# Substitutions in a helical minibinder against spore protein YabP

The target is the spore protein YabP from Bacillota, or possibly one domain of it, and the starting design is a helical minibinder of 87 residues. All structures and binding effects described here are computed, and none has been measured.

Target sequence: MSENKLSLKPQNITLQDRERLNITGVNNVDSYNDTTIILSTIKGGLNIKGENLNISKLNLDDGSLKISGTINSLTYISKEGAPKNLLERLFK

Starting design: SEEEEIELEAAELLAIAKELAAEAKDKRIKRRAINIISTFRRMMRNYRRQVAEAKSEEEREEALEFLKAIVKWFRRKVRRVEEEMQQ

In silico complex, binder last:
Amino acid sequence: MSENKLSLKPQNITLQDRERLNITGVNNVDSYNDTTIILSTIKGGLNIKGENLNISKLNLDDGSLKISGTINSLTYISKEGAPKNLLERLFK
Amino acid sequence: SEEEEIELEAAELLAIAKELAAEAKDKRIKRRAINIISTFRRMMRNYRRQVAEAKSEEEREEALEFLKAIVKWFRRKVRRVEEEMQQ
């Protein structure tokens, strides 16, 4: 049951023109401001950096998220998700 | 209406989150509560913009779905902080 839920669902990330970012497999939005969005996802914690970042759609039931703005980088933090201690360091 | 009920829940959650931020003795928990409130307000500002710019029933329905998602996210976050403060 739990293995089927987590390991069978692929994550997709689509970035159009560095301005429109679509992500699946999102478990939670951990932080969000104009320059940084931190997500917990089925493939780990994900740090999104950019300018004028905006979450325009969110569906936590199917794990989808749409972000607009200028995207500078997407960085996975770890395979095991965004650890609580790491998130606290990012919010100093 | 459904929108009014959801916005009432959001206001109640915001009041709880503010109280948790004020009462927290642990600096990490207090900072987390403050950040959750800030994130919530940013999402709500975007929701209000979507409502103001909506020109069709479909766009209004999309904004309502966004509001529902924001409140669901906020409820989870506030309850997590509340639990951490109790133990």

The binder lays its second and third helices against two stretches of the target, N28 to D34 and I55 to D61, both largely strand. From helix 2, T39, R42 and M43 gather around the target's Y32, while N46 and Q50 hydrogen-bond to its backbone. From helix 3, F66, A69 and W73 cover the target's L58. Salt bridges join binder R42, E62, K72 and K77 to target D34, K57, D61 and D30, respectively.

Each design makes substitutions in the incumbent, the best binder so far, and is compared with it.

## Design 1: M43L and N46D

In helix 2, M43 rests against target V29 and Y32, and N46 hydrogen-bonds to the backbone of target I55. Replacing them with leucine and aspartate is expected to enhance affinity greatly, and this design becomes the incumbent.

L43 now lies against the target's Y32 and I55. D46 keeps the backbone bond and also touches and hydrogen-bonds to Y32, while binder R45 gains a salt bridge to target D34. A snugger fit around the tyrosine probably helps, though this design cannot divide the credit between the substitutions.

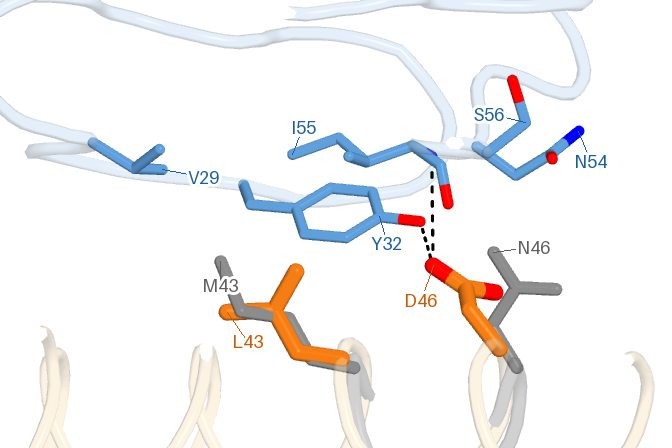
M43L and N46D near target V29, Y32 and I55, with old side chains in gray, new ones in orange and target residues in blue. These views use one predicted model apiece and draw its polar contacts as dashes; the text counts only contacts that most of the models share.

## Design 2: Q50H

Further along helix 2, Q50 hydrogen-bonds to the backbone of target S56. With histidine here, computed binding goes down, so the incumbent stays.

H50 only grazes S56, and binder R45 loses its salt bridge to target D34. The shorter, stiffer histidine probably cannot place a polar group where glutamine does.

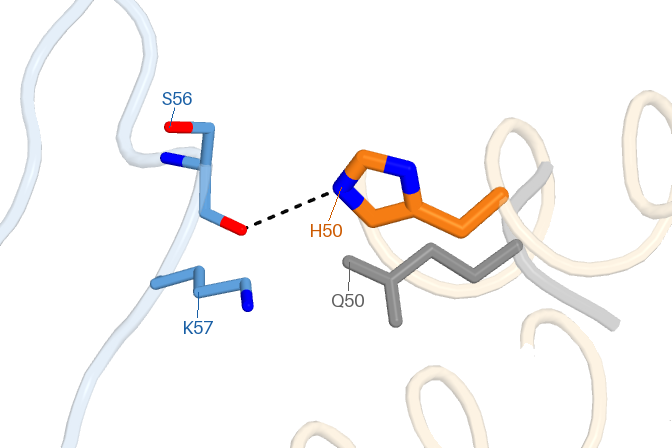
Q50H beside target S56 and K57.

## Design 3: N35Y and Q50L

Both helix 2 residues bond to the target's backbone, N35 at D30 and Q50 at S56. The modelled interface deteriorates sharply with tyrosine and leucine, and neither is kept.

Y35 finds no lasting partner, L50 hardly reaches S56, and binder W73 slips off target V29. Trading backbone hydrogen bonds for bulk that packs on almost nothing is the likely cost.

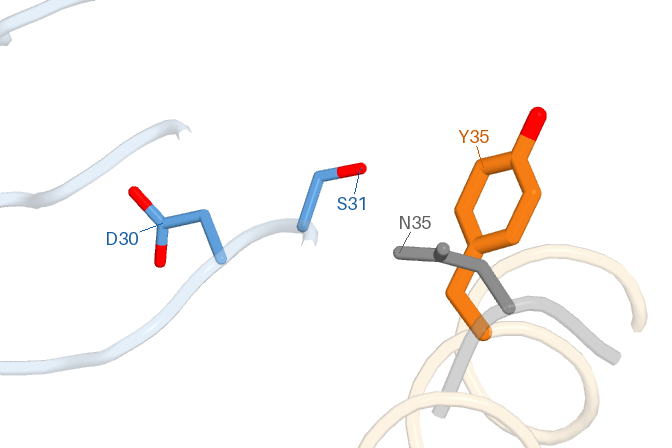
N35Y near target D30 and S31.

## Design 4: R28G and K77E

The binder's R28, in helix 2, has no stable contact with the target, whereas K77, in helix 3, forms a salt bridge with target D30. Computed binding goes up substantially, and both substitutions pass into the new incumbent.

G28 also stays clear of the target. E77 hydrogen-bonds to target N28, as binder R76 now does, although W73 loses its packing on target V29. These polar links may outweigh the salt bridge, but the contacts do not fully explain so large a gain, and G28 may contribute indirectly.

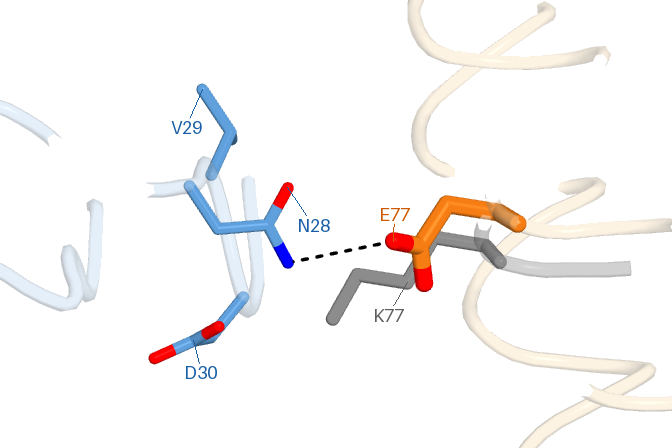
K77E beside target N28, V29 and D30.

## Design 5: D46L and F66G

D46 engages target Y32 and the I55 backbone, while F66 in helix 3 lies along target I55 to L58. This pair is expected to reduce affinity severely and is discarded.

No reliable binding pose emerges. Leucine cannot make aspartate's hydrogen bonds, and glycine removes a broad aromatic surface while loosening the helix, so either could be responsible.

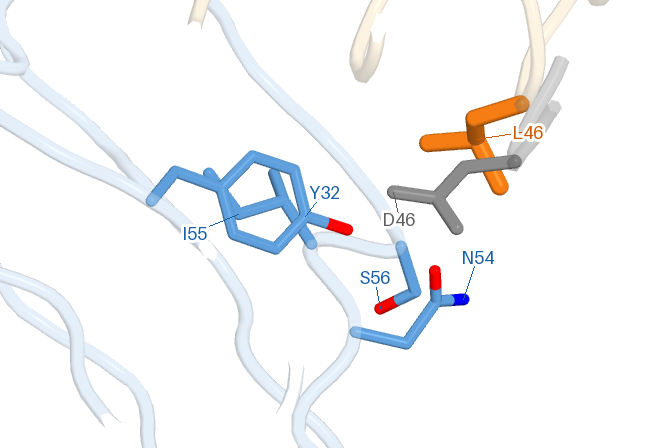
D46L near target Y32, N54, I55 and S56.

## Design 6: T39F and F66N

T39 sits against the target's Y32, and F66 covers its I55 to L58 strand. Here computed binding goes down steeply, leaving the incumbent in place.

The binder's position becomes uncertain, so new contacts cannot be read. Phenylalanine may be too large for threonine's space, and the small, polar asparagine is probably a poor cover for I55 and L58.

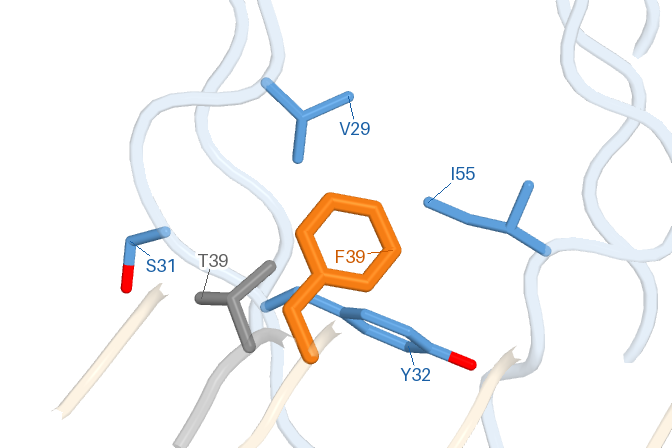
T39F near target V29, S31, Y32 and I55.

## Design 7: R42F

R42, in helix 2, leans on target Y32 and N33 and forms a salt bridge with D34. With phenylalanine the modelled interface improves, making this the incumbent.

F42 packs against the same target residues. Binder T39 gains a hydrogen bond to the backbone of target Y32, and R45 gains bonds to Y32 and the backbone of target L53. Since R45 can pair with D34, the charge at position 42 may be dispensable, and a flat ring seems to seat its neighbours better.

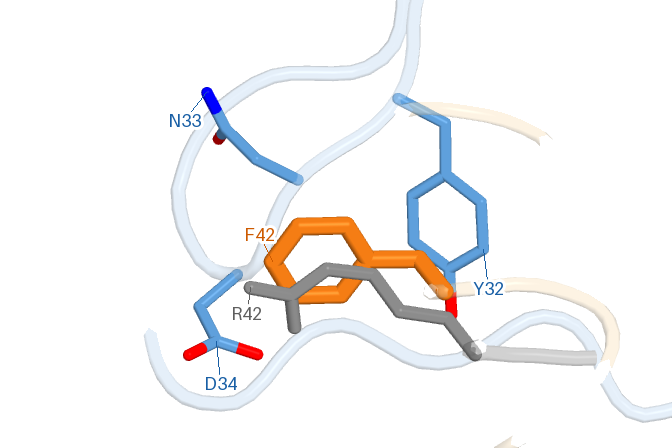
R42F against target Y32, N33 and D34.

## Design 8: N35H and R45N

In the incumbent, N35 hydrogen-bonds to target S31 and the D30 backbone and touches F91. R45 links target Y32, D34 and the L53 backbone. The modelled interface deteriorates markedly, and the substitutions are dropped.

H35 merely brushes D30, and N45 holds no steady contact. Asparagine lacks arginine's reach and charge, and histidine apparently fails to reproduce the amide's bonds. Either loss could dominate.

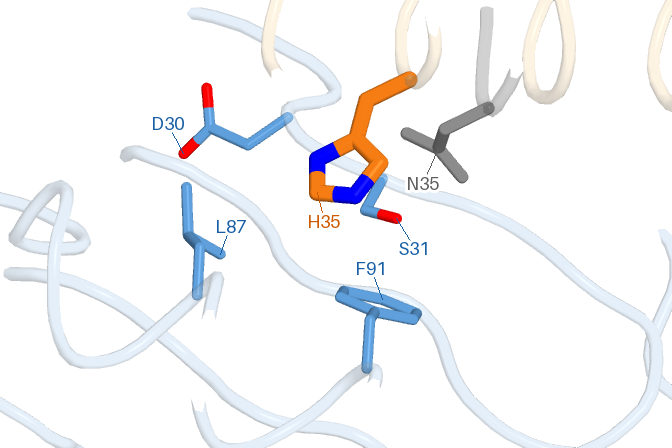
N35H near target D30, S31, L87 and F91.

## Design 9: W73S and R76F

On helix 3, W73 hydrogen-bonds to target N28 and the V29 backbone and packs against L60. R76 bonds to target N28 and the N27 backbone. Serine and phenylalanine together are expected to reduce affinity, so the incumbent stands.

S73 retains only the N28 bond, and F76 disengages. Binder T39 picks up target S31, but L43 and F66 lose some packing, and E77 comes close to the like-charged target D30. The lost contacts and this repulsion plausibly account for the decline.

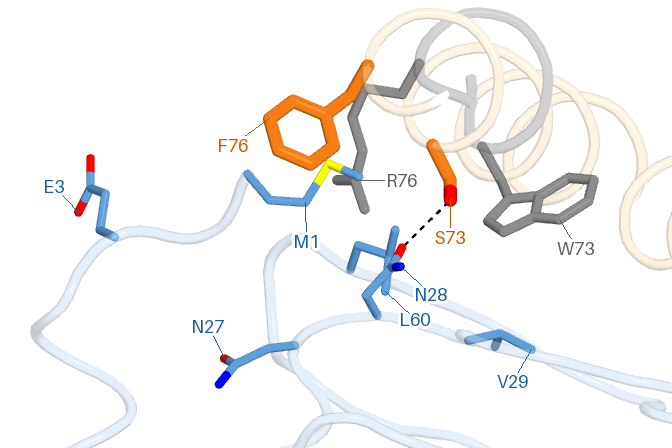
W73S and R76F near target N27, N28, V29 and L60.

## Design 10: G28E and A69G

Binder G28 makes no lasting target contact, and A69 in helix 3 touches target L58. Computed binding is essentially unchanged, and the incumbent is retained.

E28 remains unengaged, and G69 scarcely meets L58. Binder W73 gains packing on target L58 and R76 on L60, while D46 loses packing on target I55 and R76 its bond to target N28. These shifts may roughly cancel.

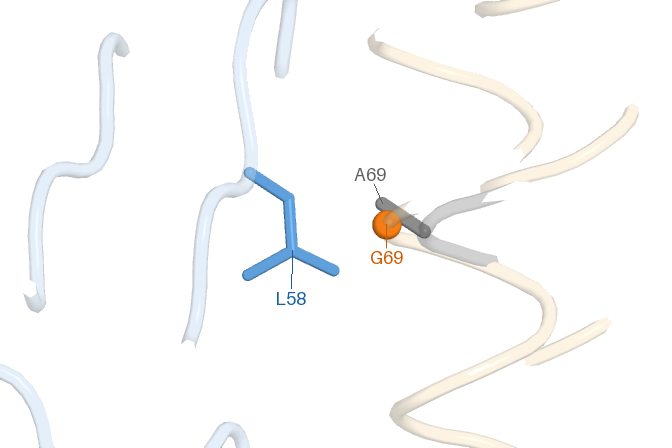
A69G beside target L58.

## Design 11: R49P and R76I

R49, in helix 2, only skims target N54, while R76 bonds to target N28 and the N27 backbone. A large fall in computed binding follows, and neither substitution is carried forward.

No dependable pose is found. Proline probably disrupts helix 2 close to its binding residues, and isoleucine cannot supply arginine's hydrogen bonds.

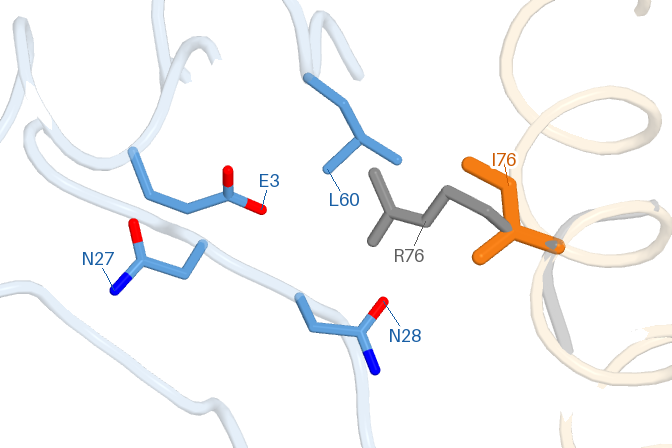
R76I laid onto the earlier design's pose, near target E3, N27, N28 and L60.

## Design 12: W73F

W73 combines hydrogen bonds to target N28 and the V29 backbone with packing on L60. When it becomes phenylalanine, the modelled interface deteriorates, so tryptophan stays.

F73 packs against target V29 and L60 but makes no hydrogen bonds, and binder N35 loses its bonds to target D30 and S31. The site appears to need tryptophan's combination of a large ring and a polar NH. Phenylalanine offers only a ring, and the earlier serine only polarity.

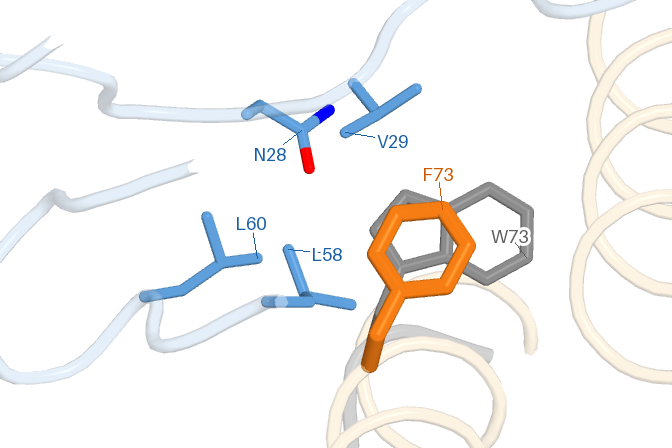
W73F among target N28, V29, L58 and L60.

## Design 13: T39S and D46W

T39 touches target Y32 and bonds to its backbone. D46 nestles among target Y32, N54 and I55, bonding to Y32 and the I55 backbone. These substitutions are expected to reduce affinity drastically and are set aside.

The complex has no well-defined pose. Serine removes only a methyl group, so tryptophan crowding a close-fitting polar site is the likelier cause, though it is not tested alone.

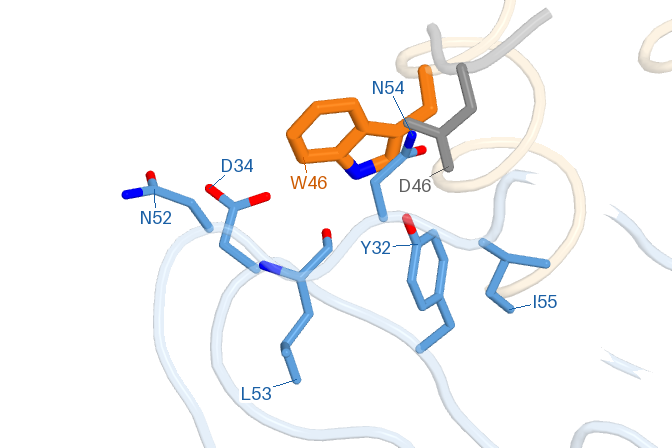
D46W near target Y32, D34, N54 and I55.

## Design 14: D46N

This substitution restores the starting residue where D46 contacts target Y32, N54 and I55. Computed binding goes down, and aspartate is kept.

N46 preserves the hydrogen bonds to Y32 and the I55 backbone but packs only on N54. Binder R45 also loses its bonds to target Y32 and L53. Because the two side chains are almost the same size, the result suggests that aspartate's charge matters, perhaps by holding R45 in position.

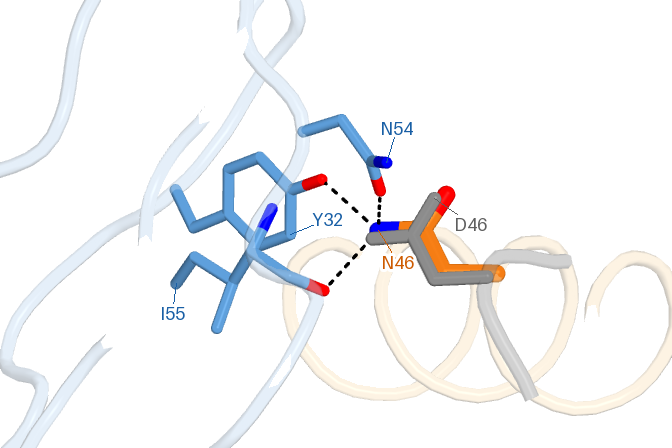
D46N beside target Y32, N54 and I55.

## Design 15: T39Y and R76F

T39 packs on target Y32 and bonds to its backbone, and R76 bonds to target N27 and N28. With aromatic rings at both positions, the modelled interface deteriorates badly and the incumbent remains.

The binder cannot be placed with confidence. F76 still allowed a pose in design 9, which casts suspicion on Y39. Like phenylalanine before it, tyrosine may not fit there.

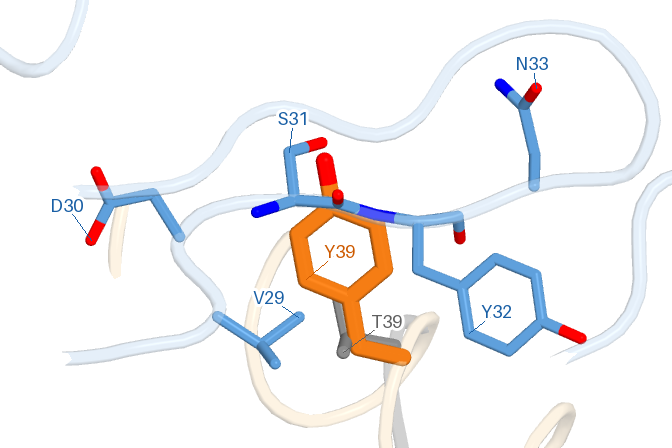
T39Y laid onto the earlier design's pose, near target V29, D30, S31, Y32 and N33.

## Design 16: D46N and R76Q

D46 contacts target Y32, N54 and I55, while R76 holds target N27 and N28. The combination is expected to reduce affinity and is not adopted.

N46 keeps its hydrogen bonds but loses its packing, and binder R45 again releases target Y32 and L53. Q76 makes only glancing contact with target L60, probably lacking arginine's reach. Since D46N alone already lowers computed binding, the share of R76Q is unclear.

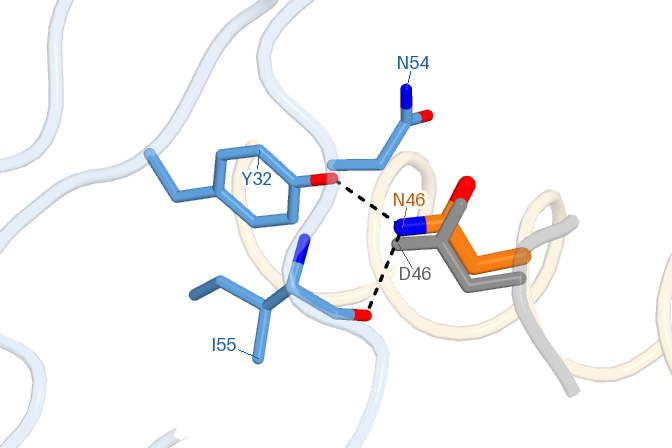
D46N with target Y32, N54 and I55.

## The resulting binder

The best overall is design 7, which carries R28G, R42F, M43L, N46D and K77E. Its modelled interface is confidently placed and much improved over the start.

Final sequence: SEEEEIELEAAELLAIAKELAAEAKDKGIKRRAINIISTFRFLMRDYRRQVAEAKSEEEREEALEFLKAIVKWFRREVRRVEEEMQQ

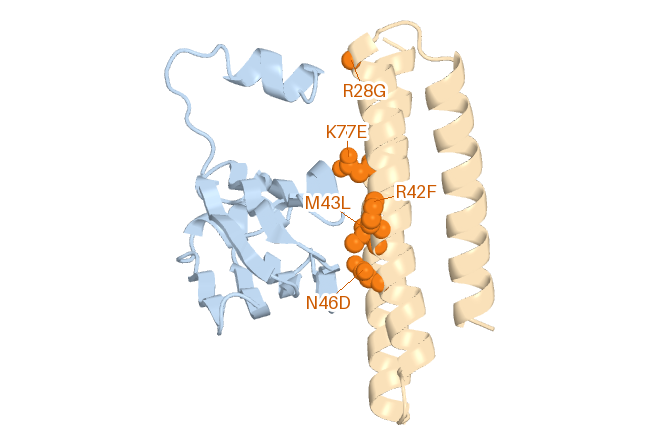
The final complex, with the target in pale blue, the binder in pale orange and side chains that differ from the start as orange spheres.

## What YabP wants from a binder

The predictions favor a close-fitting cluster around the target's Y32: a small threonine at binder position 39, phenylalanine at 42, leucine at 43, arginine at 45 and aspartate at 46. Single substitutions support F42 and D46 directly. On either side, the amides of binder N35 and Q50 reach the target's backbone.

On helix 3, the predictions favor a broad hydrophobic residue such as F66 over target I55 and L58, and tryptophan at 73 for both packing and hydrogen bonding. Binder R76 and E77 meet the polar patch at target N28. Positions 28 and 69 appear more tolerant.

They disfavor swapping hydrogen-bonding side chains for ones that cannot reach the same partners, and neutralizing D46. Large rings at binder positions 39 or 46, small residues at 66 and proline within helix 2 also look best avoided, although each was tried only alongside another substitution.